Researcher: The target is a bacterial histidine phosphatase family protein, with this sequence: MTGPFIYMETTRIILVRHGETDWNASGRIQGHSDTPLNAKGRIQAQRVAQRLAGEPIRALYSSDLARAFETATIIGHTLGIPVTISPQLRERQYGVWEGLTPAEIEARYPKQYAAWRNRSPDFAPPQGETRLQLLSRALTELQTIAHRHVGERVVVVTHGGLCYVLINHLLGEVDGDRREFTFGNASLHTLEMTGHRWSVLAINETAHLQVAES

The starting design is a 91-residue minibinder: MIRERAEEFFRLRAEGVSRISALLKVARALEREYGADAANAIVFVLEWPDTKGPEEQLERGLRYYSPKARRAVEEALGDDEVVREVLERVR

In silico complex, binder last:
């Protein structure tokens, strides 16, 4: 019996922000600079893997930047599934800002920094990308993944900037009404697509990162 | 050729490049040359650590993954003689 229930099928996507790097710990902009996980970041990735182990995850996607990919391989080894990489899942490219702290950027590039702080949609650091370019590639890639996995749960390992721009878009960020969400290292964010509509089911799940006292 | 990229992976490892960085460098090269399916096939084959050469690495990777994963490698890299030989061995 075929009925209209095909419109009730959803794809559930668990976004994971990669584990900590030394540049996260020191407040340096990373972008497309290929920084590795630090020791804490690897422990965080193991905690994510443990959190996901009982779930019916059918596919695992990752940015092809090392910090995301290593987070994903740790998860994949626990889940017994391979990692599929996509450069469309990379962090925002920050170009000449990469390696600098916000204070160093403000001192060297004060007008650029002001444009970025004001969330100007067409601003890009030299050799970087705009917020709208990031949103466009992220949304397109997640829609492609979601359509490929109707009725399934999948994991996507990516970056804080991508999560921020995407989730604010899906929740209806408008005008100057900024939403302040925390997207911690190794945090989980649950999205769902039904047909062409997105829902944000959870943001910044971090309970798995807490160690019980023994 | 997957063999040439697998050999590049091992060369990078011998030069002291981390496993993750070496794998991503090879995968990015394949993506530029042959597209995303080739890149992901190399990731699938080479993500496992600690083998003694390209044929052994390929064989170990393929034995771990399901027949579906093996078909993905064959579809992306099926013209490679080494890949075909390994696929026959692990059937």
């Amino acid at each position: 019996m075929t009925g209209p229930f095909i419109y009730m099928e959803t794809t559930r996507i668990i976004l994971v922000r990669h584990g900590e790097t030394d540049w996260n710990a020191s407040g340096r902009i990373q972008g497309h600079s290929d920084t590795p996980l630090n020791a804490k970041g690897r422990i965080q990735a193991q905690r994510v893997a443990q959190r996901l182990a009982g779930e019916p995850i059918r596919a695992l996607y990752s940015s092809d930047l090392a910090r995301a990919f290593e987070t994903a391989t740790i998860i994949g080894h626990t889940l017994g599934i391979p990692v599929t990489i996509s450069p469309q899942l990379r962090e925002r490219q920050y170009g000449v800002w990469e390696g600098l702290t916000p204070a160093e950027i403000e001192a060297r590039y004060p007008k650029q920094y002001a444009a970025w702080r004001n969330r100007s949609p067409d601003f890009a650091p030299p050799q970087g990308e705009t917020r709208l370019q990031l949103l466009s590639r992220a949304l397109t890639e997640l829609q492609t993944i979601a359509h490929r996995h109707v009725g399934e749960r999948v994991v996507v390992v990516t970056h804080g900037g991508l999560c921020y721009v995407l989730i604010n878009h899906l929740l209806g960020e408008v005008d100057g009404d900024r939403r302040e969400f925390t997207f911690g290292n190794a945090s989980l964010h649950t999205l769902e697509m039904t047909g062409h509509r997105w829902s944000v089911l959870a943001i910044n799940e971090t309970a798995h990162l807490q160690v019980a006292e023994s | 050729m997957i063999r040439e990229r697998a050999e590049e992976f091992f060369r990078l490892r011998a030069e002291g490049v981390s496993r993750i960085s070496a794998l991503l460098k090879v995968a990015r090269a394949l993506e530029r040359e042959y597209g995303a399916d080739a890149a992901n096939a190399i990731v699938f084959v080479l993500e496992w650590p600690d083998t003694k050469g390209p044929e052994e690495q390929l064989e170990r990777g393929l034995r771990y993954y399901s027949p579906k994963a093996r078909r993905a490698v064959e579809e992306a890299l099926g013209d490679d003689e080494v890949v075909r030989e390994v696929l026959e061995r692990v059937r």

Where does it sit?

Modeller: Every structure and binding outcome here is predicted, and none is measured. The binder's second and third helices cover a hydrophobic patch around target Ala66, Phe69 and Ile85, bordered by acidic Asp34 and Asp64 and by Pro82 and Pro87.

Researcher: In the first round, is this binder improved by the replacements L24F and N40M?

Modeller: It appears not; predicted binding worsens sharply. Binder Leu24 originally rests against target Asp64, Ala66 and Phe69, while binder Asn40 meets target Thr84 and hydrogen-bonds to Ile85's backbone. The variant has no reliable placement. Phenylalanine may be too bulky, and methionine lacks asparagine's hydrogen-bonding amide.

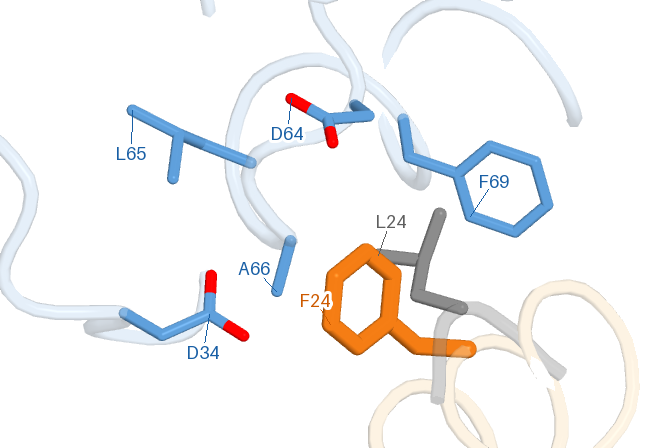
L24F near target Asp64, Ala66 and Phe69, with the old side chain gray, the new orange and target residues blue. Here and below, any dashes link polar atoms that lie close in one sampled model; the text follows the consensus of the predictions, so the two can differ.

Researcher: Is L24I with R28E tolerated without loss of affinity?

Modeller: No, much predicted affinity is lost. Binder Arg28 forms salt bridges with target Asp34 and Asp64 and hydrogen-bonds to Asp64's backbone, despite target Arg90 nearby. The new pose is uncertain, but glutamate probably repels those aspartates, and isoleucine's branching may also fit poorly.

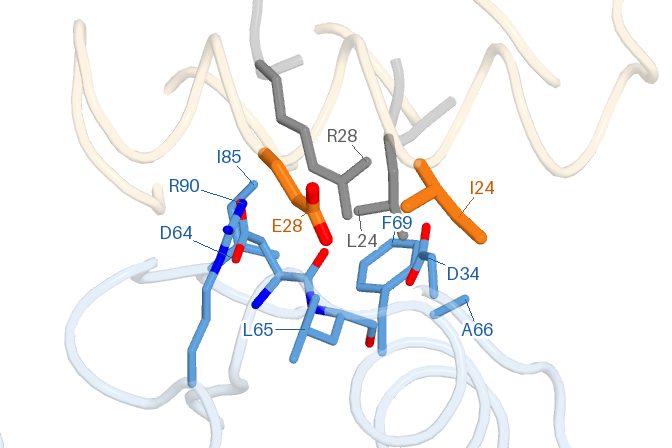
L24I and R28E overlaid on the earlier pose, near target Asp34, Asp64 and Phe69.

Researcher: Would R28A with N40D be a step backward?

Modeller: Yes, modelled binding worsens greatly, leaving no dependable pose. Alanine cannot form Arg28's salt bridges, and aspartate cannot donate a hydrogen bond as Asn40 can. Either loss could be responsible.

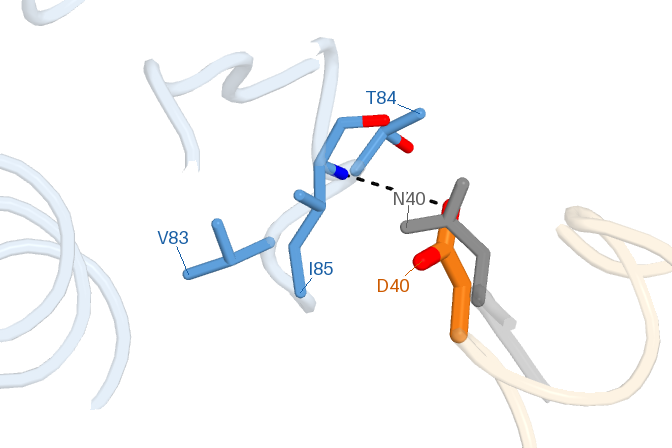
N40D beside target Val83, Thr84 and Ile85.

Researcher: Is L23F with Y64F beneficial, detrimental or neutral?

Modeller: Strongly detrimental, by prediction. Binder Leu23 leans on target Phe69, whereas binder Tyr64, in the fourth helix, has no steady target contact. Without a trustworthy new pose, crowding at Phe69 or a disturbed binder fold are only guesses.

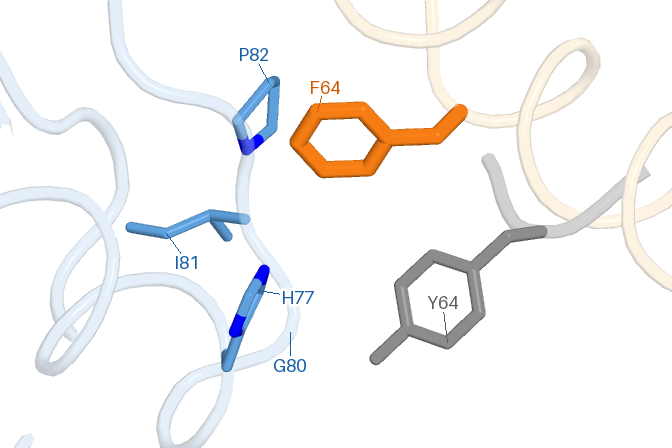
Y64F overlaid on the earlier pose, with target His77 and Pro82.

Researcher: Is the I20Y, L24Q variant expected to keep, gain or lose binding?

Modeller: It is expected to lose a great deal. Binder Ile20 lies against target Ala66, Phe69 and Glu70, one helical turn from binder Leu24. The new contacts are unresolved, but a large tyrosine and a polar glutamine plausibly spoil this hydrophobic face.

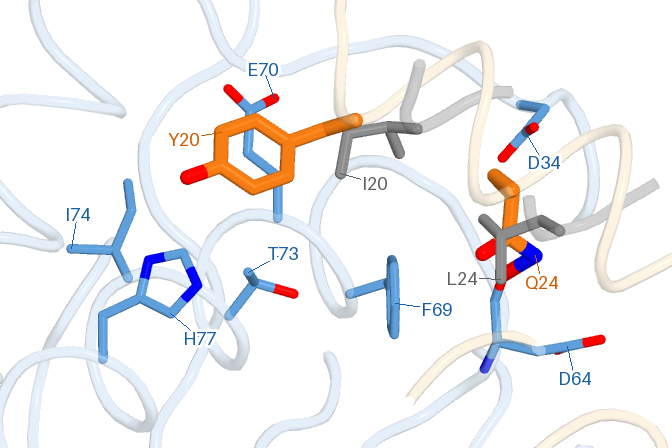
I20Y and L24Q with target Asp64, Phe69 and Glu70.

Researcher: If L24N and R28K go in, is the complex more or less stable?

Modeller: Far less stable in the prediction, with no clear docking. Lysine keeps the charge that suits the target aspartates but lacks arginine's forked hydrogen-bonding tip. Asparagine also removes hydrophobic cover from target Phe69, so lysine cannot be judged separately.

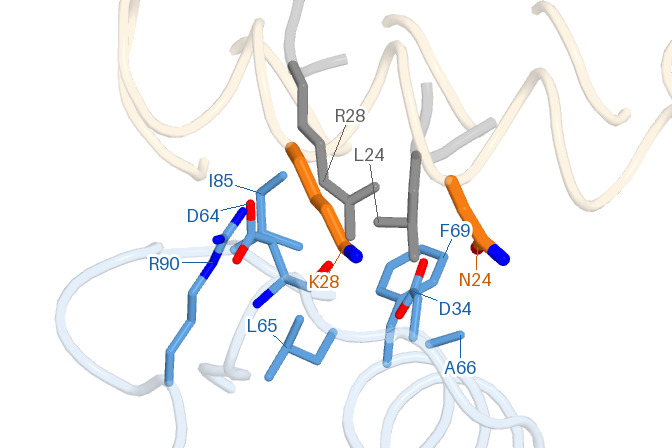
L24N and R28K overlaid on the earlier pose, near target Asp34, Asp64 and Phe69.

Researcher: Is the binder improved by I20F with E31S?

Modeller: It appears not; computed binding falls steeply, and the placement becomes doubtful. A ring may not fit where Ile20 meets target Phe69, and serine may be too short to reach target Pro87 as binder Glu31 does.

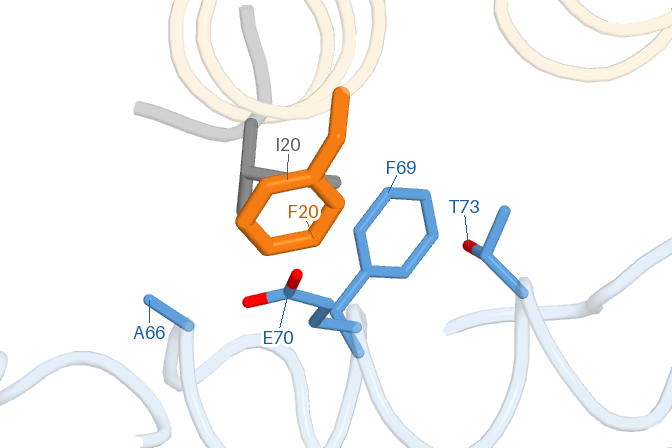
I20F beside target Ala66, Phe69 and Glu70.

Researcher: Are R28Y and W48F tolerated?

Modeller: No, predicted affinity drops heavily, and no convincing pose emerges. Tyrosine has no positive charge for the target aspartates, and phenylalanine shrinks the ring that binder Trp48 lays against target His77. Both may contribute.

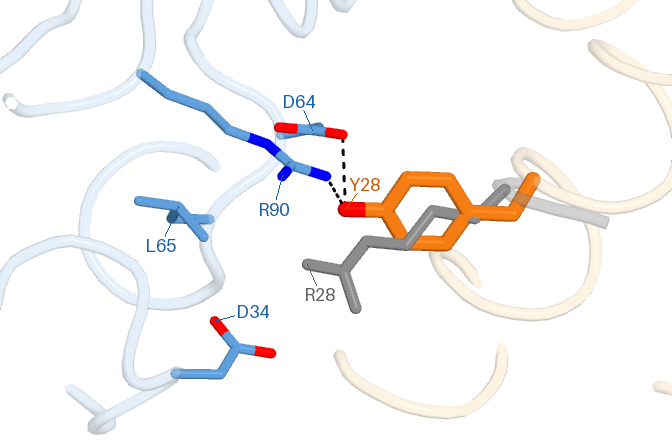
R28Y with target Asp34, Asp64 and Arg90.

Researcher: Would A27F with A36E be a step backward from the starting design, still the running best?

Modeller: No, a large predicted step forward, and this becomes the running best. Binder Ala27 only grazes target Ile85, whereas Phe27 settles against Ile85 and Pro87. Binder position 36, previously without steady contact, now brushes target Ile85 and Ser86. The pose shifts, and binder Val43 leaves target Phe69. The ring probably fills spare hydrophobic space, though the replacements' contributions cannot be separated.

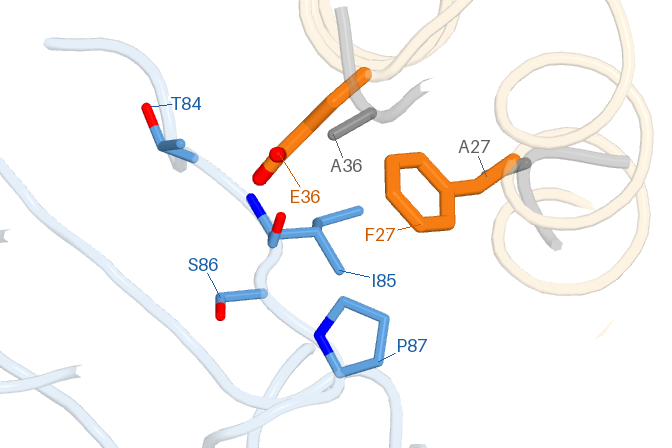
A27F and A36E beside target Ile85, Ser86 and Pro87.

Researcher: On that new background, is I20V with F27L beneficial, detrimental or neutral?

Modeller: Markedly detrimental to modelled binding. Both replacements trim hydrophobic side chains, one facing target Phe69, the other target Ile85 and Pro87. The resulting pose is unreliable, but the smaller residues may leave gaps.

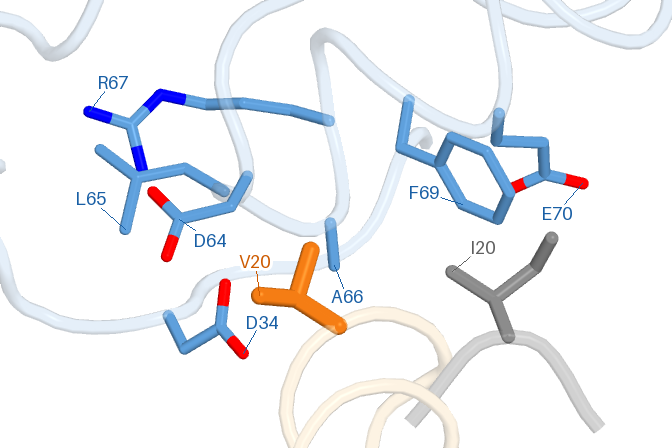
I20V overlaid on the earlier pose, near target Ala66, Phe69 and Glu70.

Researcher: Should I20S with R28Y keep, gain or lose binding?

Modeller: It is predicted to lose substantially. Binder Ser20 retains target Phe69 but loses Ala66 and Glu70. Binder Tyr28 touches and hydrogen-bonds to target Asp64, without the salt bridges. In the shifted pose, binder Glu47 reaches target Pro82 and hydrogen-bonds to Val83's backbone, apparently too little compensation.

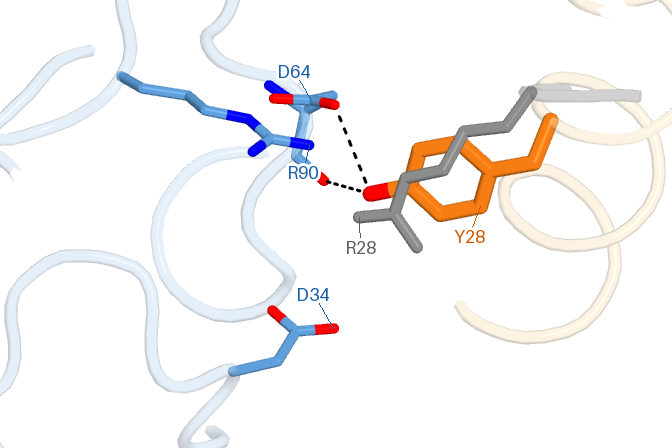
R28Y beside target Asp34, Asp64 and Arg90.

Researcher: With P49S and G61N, would the complex be more or less stable?

Modeller: More stable, by prediction, so both join the running best. Binder Gly61 scarcely reaches target Pro82, while Asn61 supplies a side chain that rests against it. That may explain the gain. Binder position 49 makes no steady target contact either way, but removing a helical proline could help indirectly.

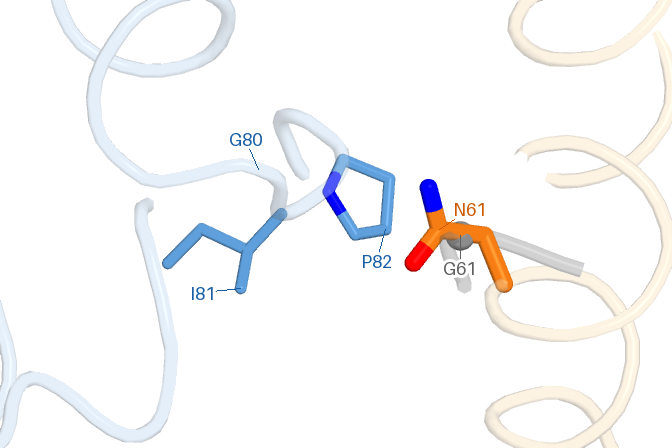
G61N beside target Gly80, Ile81 and Pro82.

Researcher: Is that design improved by F27T with R28H?

Modeller: It appears not; expected binding is much weaker, with no settled pose. In the running best, binder Phe27 contacts target Asp64 as well as Ile85 and Pro87. Threonine probably cannot span them, and histidine, short and mostly neutral, is unlikely to preserve arginine's salt bridges.

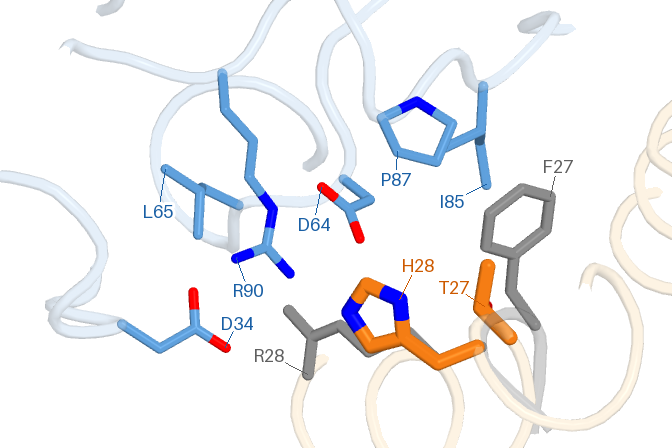
F27T and R28H overlaid on the earlier pose, near target Asp64, Ile85 and Pro87.

Researcher: Is L24N with R28H tolerated?

Modeller: No, computed affinity falls a long way. Binder Asn24 trades leucine's packing for a hydrogen bond to target Asp64's backbone. Binder His28 hydrogen-bonds to that aspartate too, but the salt bridges vanish, as does binder Phe27's contact with it. These hydrogen bonds seem a poor exchange for hydrophobic fit and charge pairing.

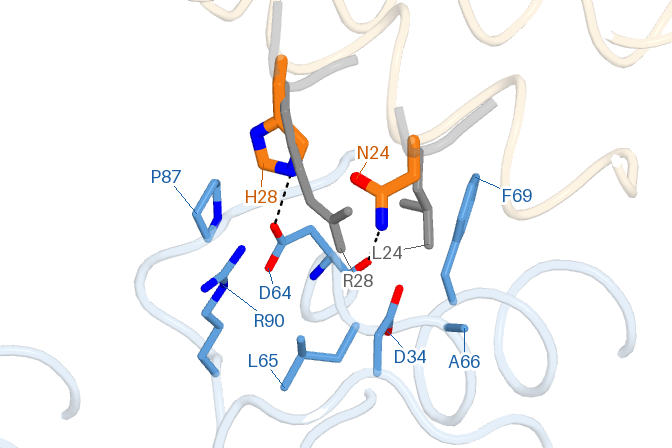
L24N and R28H with target Asp34, Asp64 and Phe69.

Researcher: Would L24Q with E47V be a step backward?

Modeller: Yes, predicted binding worsens severely, and the pose is undetermined. Binder Glu47 only skims target Thr73, so the likelier cause is polar glutamine replacing leucine against target Ala66 and Phe69, although valine may contribute.

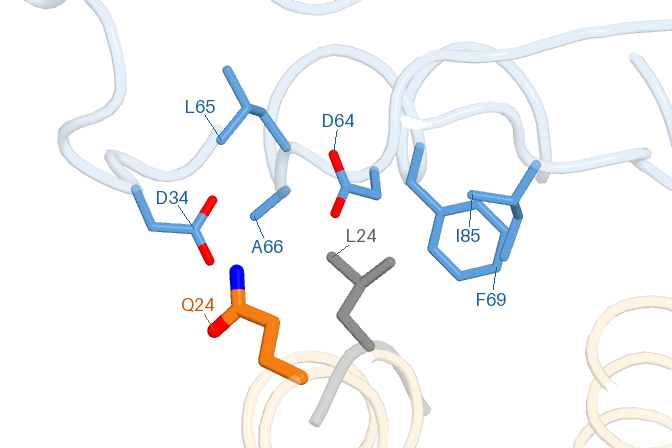
L24Q overlaid on the earlier pose, near target Asp64, Ala66 and Phe69.

Researcher: Which design is best overall?

Modeller: The one carrying A27F, A36E, P49S and G61N. It has a confidently modelled interface and is predicted to bind far better than the start: MIRERAEEFFRLRAEGVSRISALLKVFRALEREYGEDAANAIVFVLEWSDTKGPEEQLERNLRYYSPKARRAVEEALGDDEVVREVLERVR

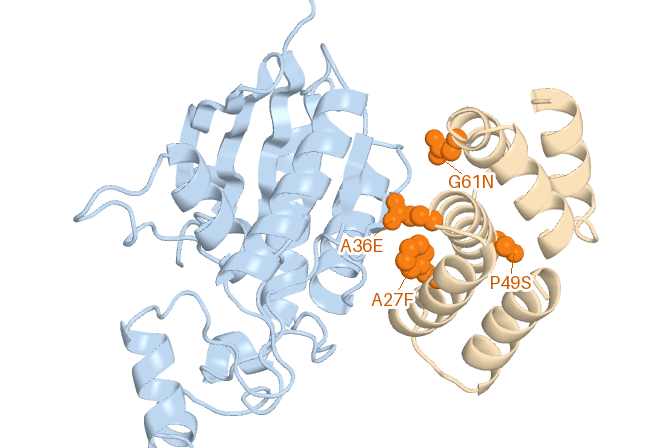
The final complex, with the target pale blue, the binder pale orange and side chains differing from the start as orange spheres.

Researcher: What does this target want from a binder?

Modeller: The predictions favor medium-sized aliphatic side chains, binder Ile20, Leu23 and Leu24, around target Phe69, and an aromatic ring at binder position 27 over target Ile85 and Pro87. They favor binder Arg28 pairing with target Asp34 and Asp64, and binder Asn40 hydrogen-bonding to target Ile85's backbone. Binder Phe44, Asn61 and Tyr65 gather around target Pro82.

Because replacements come in pairs, each individual preference is an inference. Still, the predictions argue against making binder positions 20 and 24 aromatic or polar, shrinking 20 or 27, removing the amide at 40, or giving up arginine at 28.